Fitting a nanobody to the chaperone modulatory protein CbpM

How can one binder satisfy acidic, basic and greasy surfaces at once? This site on CbpM from Rhodospirillales has all three: one helical stretch mixes carboxylates with alanines and leucines, while another presents a cluster of arginines. All structures and outcomes here come from computation, with nothing measured at the bench.

Target sequence: MDRNDMDQHGARWRTEEVLATCRRVSSAQLTVWVERHWLRPRHEGTGFVFSAADMARLELICDLREDLALDDEAMPVVLSLLDTVYGLRRRLRVLAEAIGDLPPEARYLLQDELRKREEKEE

Starting nanobody: QVQLVESGGGLVQPGGSLRLSCAASGFALGYYYTTWVRQAPGKGPEWIAVIDPDGYIYRTDSTKGRFTISRDNAKNTLYLQMTSLKPEDTALYYCAKLRPVNPGKYYRGPGTQVTVSS

Here is the predicted structure of the unmutated complex.
């Protein structure tokens, strides 16, 4: 099943709804953050539509600015690193699930091979 | 508006099982660190388990593997499966959504009471 079940559950926010939901960002700031590609909402008609992922990223940007005092020059670097970390973690989770689905004998052989490779890297 | 509502608590005999549910609204649960916490009378809060956006789970050793956190993103609901319940598990159980950078500031529900007594 490759359909995203989130598409049809009202997990979409228009700009005015974003501003009403997140009082830590102004209309001007939101516009700038989209222009800088810190947020990448979908463009529909005359405006933007923000996904649940976009809303979580907005909250992250607000927290980084307020709690860590991250400036505008550092923000894209930090966001890029976080995107890389999350991407790597997702790939590792998928691998772990696939390994867990293996028959026990195959899993033991794979685990043994992984141990050998980790010892080689020392 | 972020809202978390727990259910599934109640009175149960030692050795029994319960499944707690936490219905979330105002946010998509699968994009945040979410957790179950319990608080017994006269004690501070105790973190039980955390599930992150990628599905990784961290559990406290104090429940010795008897409790399992899970989530259903389609229903926007967090679960805690409790087994082999003991009187010391008696507490108010609540779920929480952690903020991305400052997890000390979190959103929680009112909780559901679990009472383990013979």
């Amino acid at each position: 099943m490759d359909r995203n079940d989130m598409d049809q559950h009202g997990a979409r926010w228009r700009t005015e709804e974003v501003l009403a939901t997140c009082r830590r960002v102004s209309s001007a700031q939101l516009t700038v953050w989209v222009e800088r590609h810190w947020l990448r909402p979908r463009h529909e008609g005359t405006g933007f539509v923000f996904s649940a992922a976009d809303m979580a990223r907005l909250e992250l940007i607000c927290d980084l600015r307020e709690d860590l005092a991250l400036d505008d020059e550092a923000m894209p670097v930090v966001l890029s690193l976080l995107d890389t970390v999350y991407g790597l973690r997702r790939r590792l989770r998928v691998l772990a699930e696939a390994i867990g689905d293996l028959p026990p004998e195959a899993r033991y052989l794979l685990q043994d091979e992984l141990r050998k490779r980790e010892e080689k890297e020392e | 508006q972020v809202q978390l509502v727990e259910s599934g608590g109640g009175l149960v005999q030692p050795g029994g099982s319960l499944r707690l549910s936490c219905a979330a609204s105002g946010f998509a649960l699968g994009y945040y660190y979410t957790t179950w916490v319990r608080q017994a009378p006269g004690k501070g809060p105790e973190w039980i388990a955390v599930i992150d956006p990628d599905g990784y789970i961290y559990r406290t050793d104090s429940t010795k593997g008897r409790f399992t956190i899970s989530r259903d993103n389609a229903k926007n609901t967090l679960y805690l499966q409790m087994t082999s319940l003991k009187p010391e598990d008696t507490a108010l159980y609540y779920c929480a959504k952690l903020r991305p950078v400052n997890p000390g500031k979190y959103y929680r529900g009112p909780g559901t009471q679990v009472t383990v007594s013979s």

Numbering runs sequentially along each chain, without an antibody scheme. At the outset, the binder's CDR1 loop lies against target Ala52, Ala53 and Ala56, CDR2 faces target Arg89, and CDR3 follows the target from Glu59 to Leu68. Every mutation is in the binder, and each mutant is built on and compared with the incumbent, the best design so far.

Q: Might p.Pro53Met/p.Arg99Ser/p.Pro100Tyr be expected to bind more poorly? Pro53 has no steady partner, Arg99 forms a salt bridge with target Asp63 near the like-charged target Arg24, and Pro100 rests on target Glu59 and Leu60.

A: No; predicted binding is similar, and the incumbent stays. Met53 meets target Tyr86 and binder Lys105 pairs with target Asp67, but Ser99 and Tyr100 make only glancing contacts. Gains and losses may cancel.

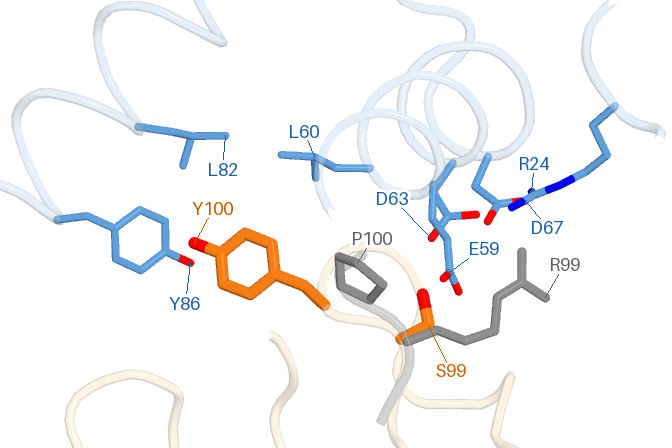
Mutations p.Arg99Ser/p.Pro100Tyr, with old side chains gray, new ones orange, and target residues including Glu59, Leu60 and Asp63 blue. These views use one predicted model apiece and draw its polar contacts as dashes; the description keeps to bonds found in a majority of the models.

Q: Does p.Asp52Glu/p.Asp54Lys/p.Tyr56Phe gain or lose predicted affinity? Both CDR2 aspartates form salt bridges with target Arg89, the Asp54 backbone hydrogen-bonds to target Arg93, and Tyr56 grazes both arginines.

A: It is predicted to lose affinity. No reliable pose emerges, though a lysine facing arginines plausibly replaces attraction with repulsion.

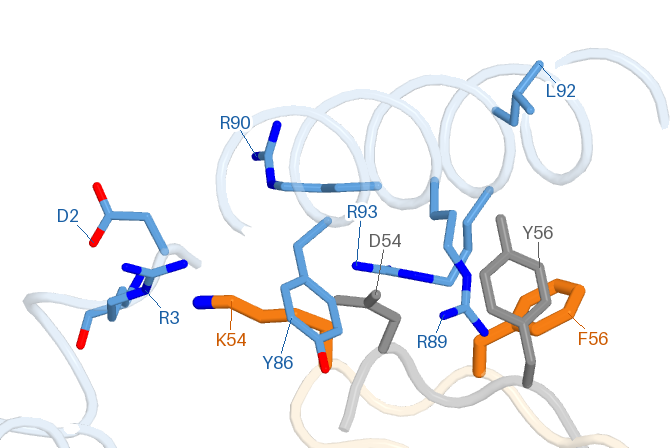
Mutations p.Asp54Lys/p.Tyr56Phe beside target Arg89, Arg90 and Arg93.

Q: Is p.Ala28Leu/p.Asp54Glu modelled as a weaker or stronger partner? Ala28 in CDR1 just reaches target Ala52, while Asp54 engages target Arg89 and Arg93.

A: Weaker, the prediction suggests, with no dependable placement. Keeping the negative charge at position 54 seems insufficient to preserve the fit, but either mutation could be responsible.

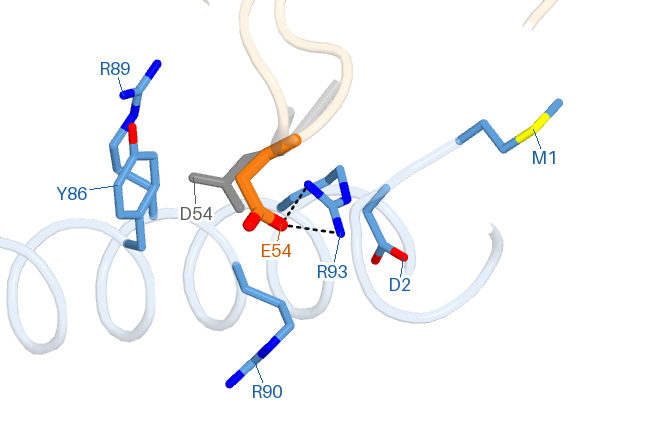
Mutation p.Asp54Glu near target Arg89 and Arg93.

Q: Might p.Ala28Leu/p.Pro100Tyr be predicted to bind more poorly? Ala28 skims target Ala52, and Pro100 in CDR3 sits against target Glu59 and Leu60.

A: No; it is expected to bind far better and becomes the incumbent. Leu28 nestles against target Met6, His9 and Ala52. Tyr100 keeps the proline's partners and adds a backbone hydrogen bond to target Asp63, while binder Val101 and Lys105 pick up target Asp67. Leucine probably fills space that alanine leaves empty, and tyrosine has the backbone NH that proline lacks. Each has already appeared in a mutant that brought no gain, so context seems to matter, and neither earns sole credit.

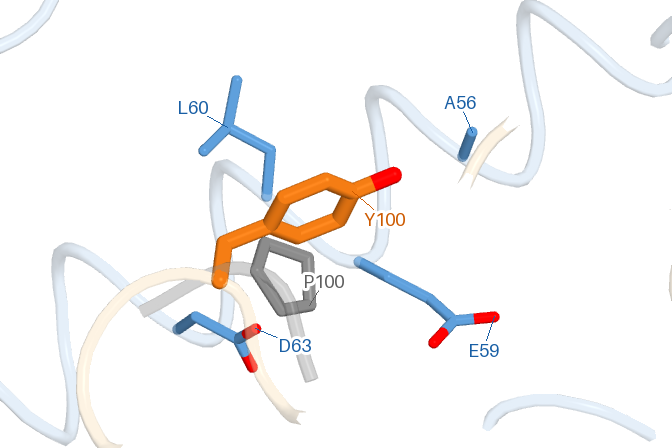
Mutation p.Pro100Tyr with target Glu59, Leu60 and Asp63.

Q: Does p.Leu28Ile/p.Tyr100Glu gain or lose computed affinity? Leu28 contacts target Met6, His9 and Ala52; Tyr100 contacts target Glu59, Leu60 and Asp63.

A: It loses heavily in predicted affinity. Its position is uncertain, but glutamate would likely be unwelcome between the target's carboxylates.

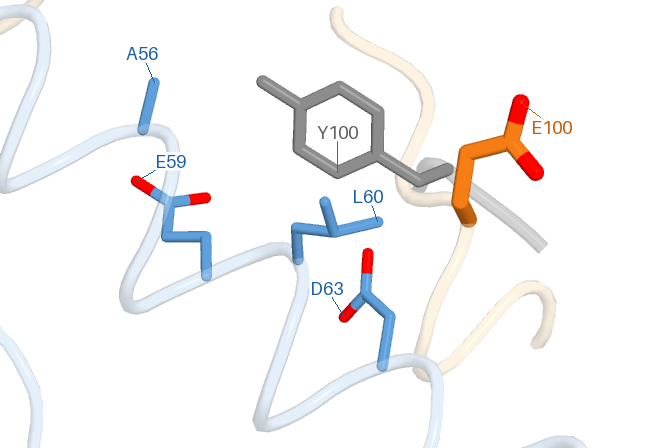
Mutation p.Tyr100Glu, laid onto the incumbent's pose, by target Glu59 and Asp63.

Q: Is p.Gly30Asp/p.Tyr56Asn/p.Tyr100Leu predicted to be a weaker or stronger partner? Gly30 brushes target Met6, Tyr56 brushes target Arg89, and Tyr100 covers target Glu59 and Leu60.

A: Much weaker, as modelled, and without a credible pose. A greasy side chain alone may not replace the ring at position 100, although the other mutations cloud that reading.

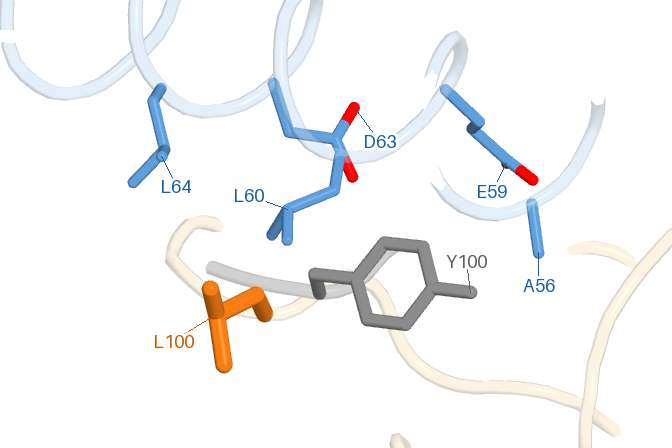
Mutation p.Tyr100Leu among target Glu59, Leu60 and Leu64.

Q: Might p.Pro53Ala/p.Asn102Tyr be expected to bind more poorly? Pro53 lightly touches target Met1, and Asn102 in CDR3 lies against target Asp67.

A: Yes, far poorer binding is expected. There are no trustworthy contacts to explain it; one possibility is that tyrosine is too bulky for the asparagine's place.

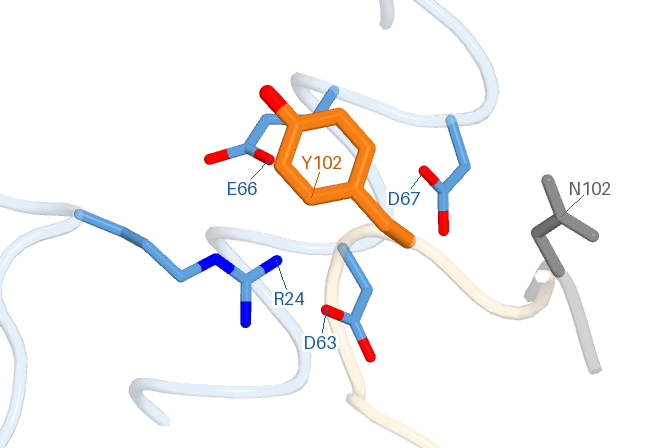
Mutation p.Asn102Tyr, overlaid on the incumbent's pose, near target Glu66 and Asp67.

Q: Does p.Pro53Ile/p.Val101Asn gain or lose modelled affinity? Pro53 grazes target Met1, while Val101 tucks against target Asp63, Leu64, Asp67 and Leu68.

A: Computed affinity falls sharply, and the complex is unresolved. A polar amide probably suits the target's leucines less well than valine does.

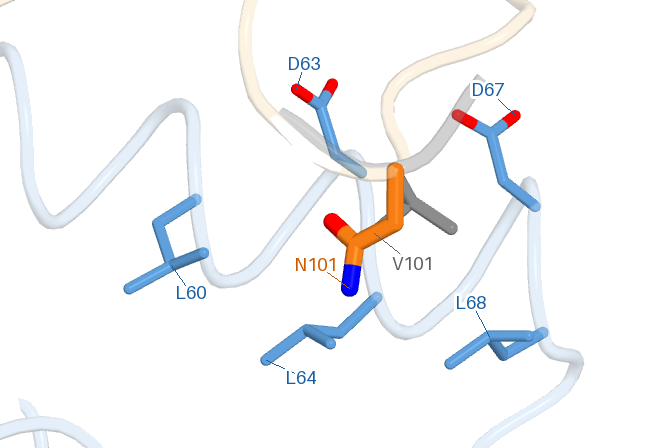
Mutation p.Val101Asn, placed in the incumbent's pose, beside target Leu64 and Leu68.

Q: Is p.Gly55Tyr/p.Val101Ile expected to be a weaker or stronger partner? Gly55 in CDR2 has no consistent contact, and Val101 occupies the patch around target Leu64.

A: Far weaker, according to the prediction, with no settled pose. Isoleucine preserves valine's chemistry, so suspicion leans toward the large ring replacing glycine, without proof.

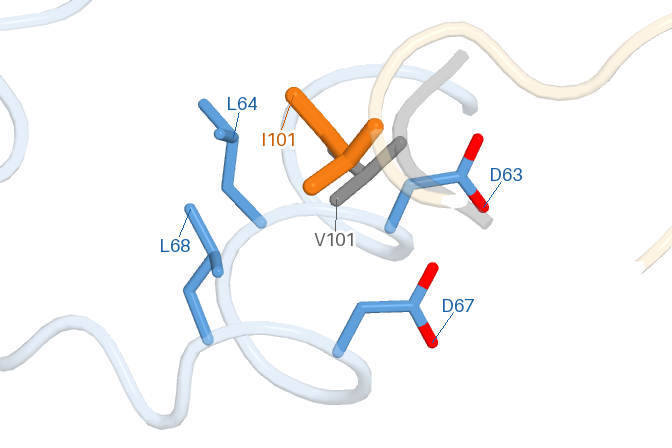
Mutation p.Val101Ile with target Leu64, Asp67 and Leu68.

Q: Might p.Leu28Thr/p.Arg99Gln/p.Asn102Glu be predicted to bind more poorly? Leu28 sits by target Met6 and His9, Arg99 now forms salt bridges with target Asp63, Glu66 and Asp67, and Asn102 touches target Asp67.

A: Yes, much poorer binding is expected. The geometry is unreliable, but removing a positive charge while adding a negative one plausibly disfavors this acidic helix. Threonine also offers less nonpolar surface than leucine.

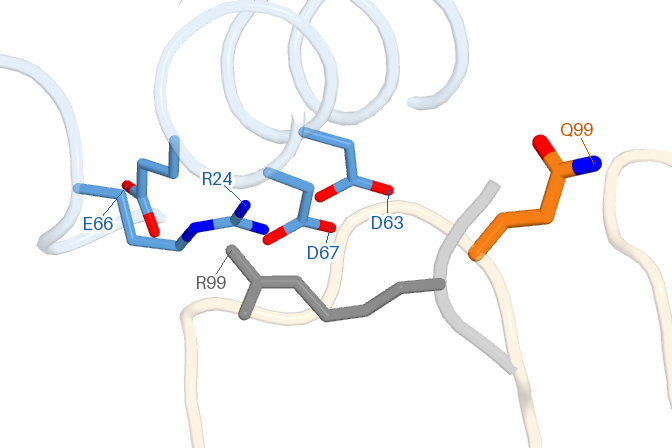
Mutation p.Arg99Gln, superimposed on the incumbent's pose, near target Asp63, Glu66 and Asp67.

Q: Does p.Pro53Leu/p.Tyr56Asn/p.Arg99Ser gain or lose computed affinity? Pro53 and Tyr56 skim target Met1 and Arg89 respectively, and Arg99 pairs with the acidic cluster around target Asp63.

A: It loses a great deal of predicted affinity and cannot be placed with confidence. Serine may be too short to engage that cluster well, though the CDR2 mutations could matter as much.

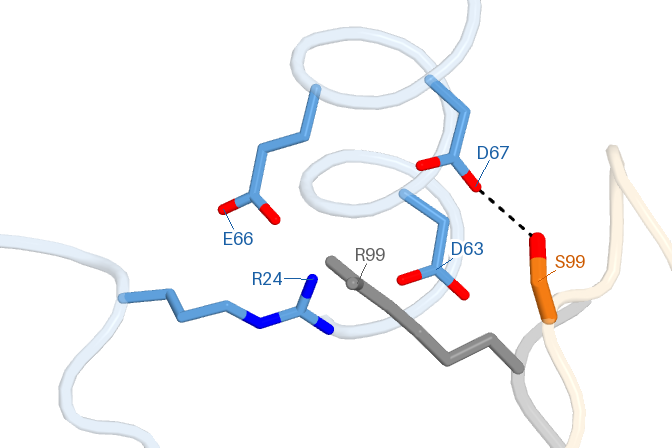
Mutation p.Arg99Ser with target Arg24, Asp63 and Asp67.

Q: Is p.Gly55Met/p.Arg99Asn modelled as a weaker or stronger partner? Gly55 lacks a steady contact; Arg99 bridges to target Asp63, Glu66 and Asp67 while lying close to target Arg24.

A: Stronger, the prediction indicates, and both mutations carry forward. Asn99 hydrogen-bonds to target Asp63 and Asp67, Met55 just reaches target Arg93, and binder Lys105 settles against target Asp67. A neutral amide may satisfy the carboxylates while escaping repulsion from target Arg24, although its effect is not separated from the methionine's.

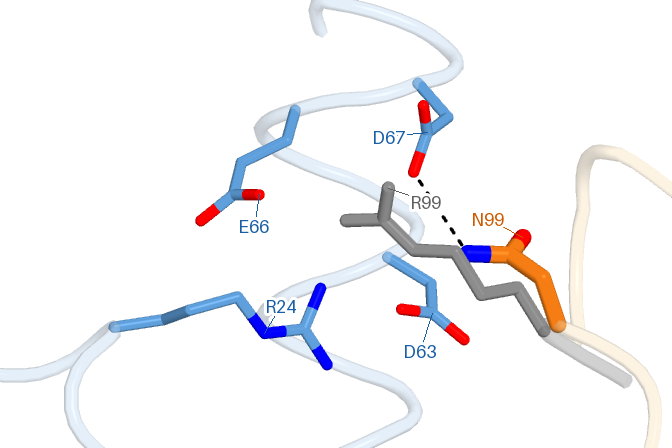
Mutation p.Arg99Asn among target Arg24, Asp63 and Asp67.

Q: Might p.Tyr31Phe/p.Tyr56Asn/p.Tyr100Leu be expected to bind more poorly? Tyr31 covers target Ala52, Ala53 and Ala56. Tyr56 now leans on target Arg89 and hydrogen-bonds to its backbone, and Tyr100 spans target Glu59, Leu60 and Asp63.

A: Yes, far poorer binding is expected, with no convincing pose. Asn56 and Leu100 again accompany a large loss, suggesting that at least one of the tyrosines they replace matters. Phe31 cannot be judged separately.

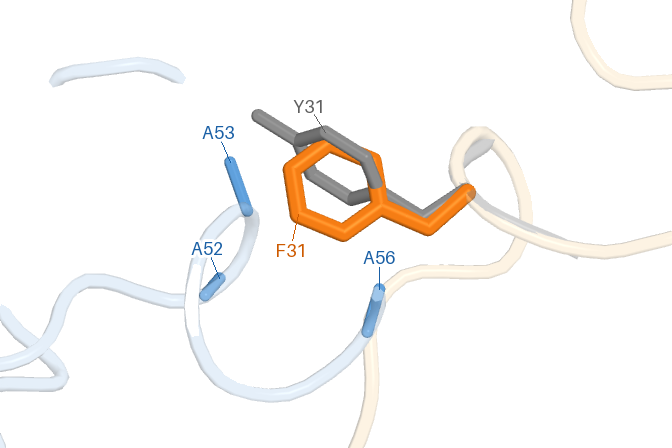
Mutation p.Tyr31Phe, laid onto the incumbent's pose, by target Ala52, Ala53 and Ala56.

Q: Does p.Tyr32Val/p.Tyr58Trp gain or lose predicted affinity? Tyr32 in CDR1 rests on target Ala56 and hydrogen-bonds to target Glu59; Tyr58 in CDR2 hydrogen-bonds to target Arg89.

A: Modelled affinity drops steeply. The new contacts are unknown, but neither replacement has a hydroxyl, so lost hydrogen bonds are a reasonable guess.

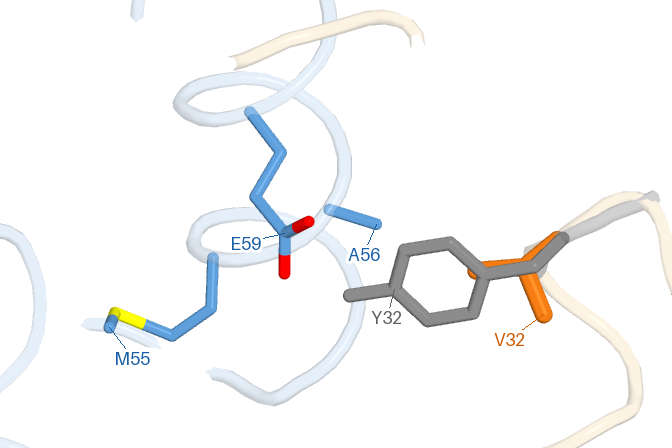
Mutation p.Tyr32Val, overlaid on the incumbent's pose, with target Ala56 and Glu59.

Q: Is p.Pro53Met/p.Asp54Gln/p.Val101Ile predicted to be a weaker or stronger partner? In this incumbent Pro53 has no stable contact, Asp54 lies against target Arg89 and Arg90 without a salt bridge, and Val101 meets target Asp63, Leu64, Asp67 and Leu68.

A: Stronger, as computed, making it the new incumbent. Met53 rests against target Tyr86, Gln54 hydrogen-bonds to target Arg89, and Ile101 keeps valine's partners except Leu68. Binder Asn73 adds a backbone hydrogen bond to target His9, and binder Tyr100 reaches target Met1. Methionine against an aromatic ring and an amide oxygen beside arginine both plausibly help, but the credit belongs to the set.

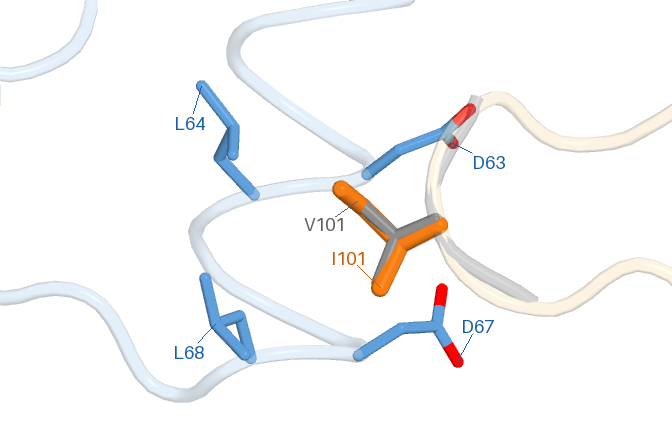
Mutation p.Val101Ile beside target Asp63, Leu64 and Asp67.

Q: Might p.Gln54Asp/p.Tyr100Pro/p.Lys105Arg be predicted to bind more poorly? Gln54 hydrogen-bonds to target Arg89, Tyr100 touches target Met1, Glu59, Leu60 and Asp63, and Lys105 forms a salt bridge with target Asp67.

A: Yes, much poorer binding is expected, and no pose is dependable. Restoring proline removes both the aromatic ring and the backbone NH, which likely contributes.

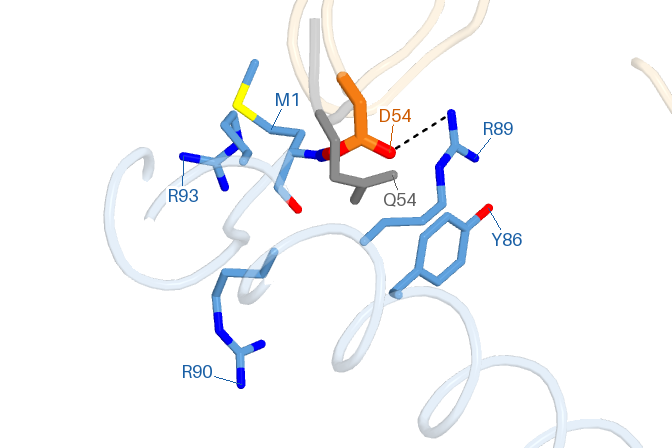
Mutation p.Gln54Asp near target Arg89, Arg90 and Arg93.

Q: Does p.Gln54Ile/p.Tyr100Ile gain or lose modelled affinity? Gln54 engages target Arg89, and Tyr100 lies across target Met1, Glu59, Leu60 and Asp63.

A: It loses greatly in predicted affinity, leaving the arrangement uncertain. Isoleucine offers neither glutamine's hydrogen-bonding group nor tyrosine's flat face, and either absence could be costly.

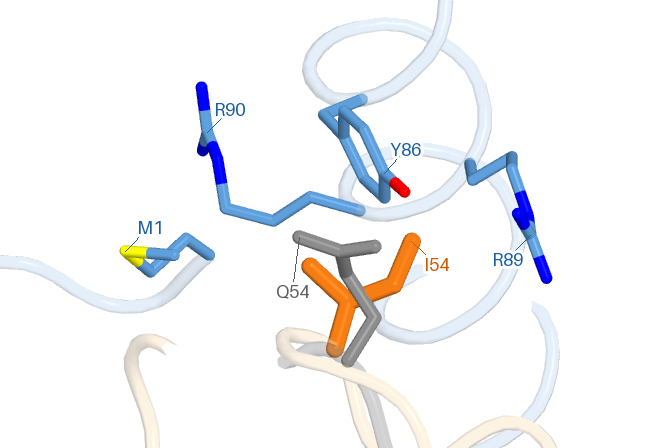
Mutation p.Gln54Ile with target Tyr86, Arg89 and Arg90.

Q: Is p.Leu28Arg/p.Gln54Asp/p.Tyr100Arg expected to be a weaker or stronger partner? Leu28 contacts target Met6, His9 and Ala52, Gln54 bonds to target Arg89, and Tyr100 contacts target Met1, Glu59, Leu60 and Asp63.

A: Far weaker, the prediction suggests. Arg28 hydrogen-bonds to target His9 and keeps target Ala52, but both it and binder Tyr31 lose target Met6. Asp54 lies against target Arg89 and Arg90, its backbone bonding to target Arg93. Arg100 retains only target Leu60 and forms no salt bridge. Lost packing probably outweighs the new polar contacts.

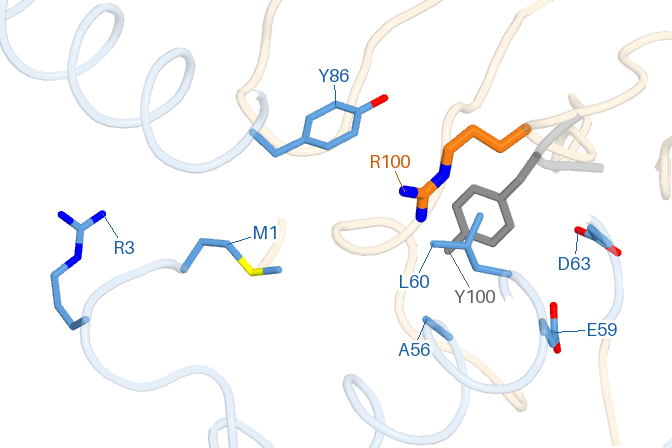
Mutation p.Tyr100Arg among target Glu59, Leu60 and Asp63.

The best design overall carries p.Ala28Leu/p.Pro53Met/p.Asp54Gln/p.Gly55Met/p.Arg99Asn/p.Pro100Tyr/p.Val101Ile. It is predicted to bind far better than the starting nanobody, with moderate confidence in the modelled interface.

Final nanobody: QVQLVESGGGLVQPGGSLRLSCAASGFLLGYYYTTWVRQAPGKGPEWIAVIDMQMYIYRTDSTKGRFTISRDNAKNTLYLQMTSLKPEDTALYYCAKLNYINPGKYYRGPGTQVTVSS

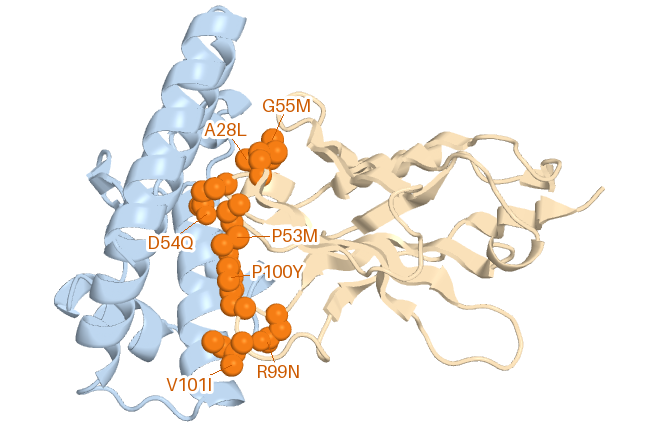
The final complex, with the target pale blue, the binder pale orange, and side chains that differ from the start as orange spheres.

Along the target's acidic helix, the predictions favor a CDR3 that combines packing with hydrogen bonds: tyrosine at 100 over target Glu59 and Leu60, asparagine at 99 facing target Asp63 and Asp67, and a branched hydrophobe at 101 against target Leu64. Binder Lys97 and Lys105 supply salt bridges to target Glu59 and Asp67, with a small amide retained at 102. In CDR1 they favor leucine at 28 beside target Met6 and His9, and keep the tyrosines at 31 and 32. In CDR2 they favor Asp52, Gln54 and Tyr56 around target Arg89, with Met53 on target Tyr86.

The predictions disfavor designs with lysine at 54 facing the target's arginines, glutamate at 100 or 102 facing its acids, a polar residue at 101, or replacements for the interface tyrosines. Because every mutant combines several mutations, these preferences are best supported in the combinations where they appear.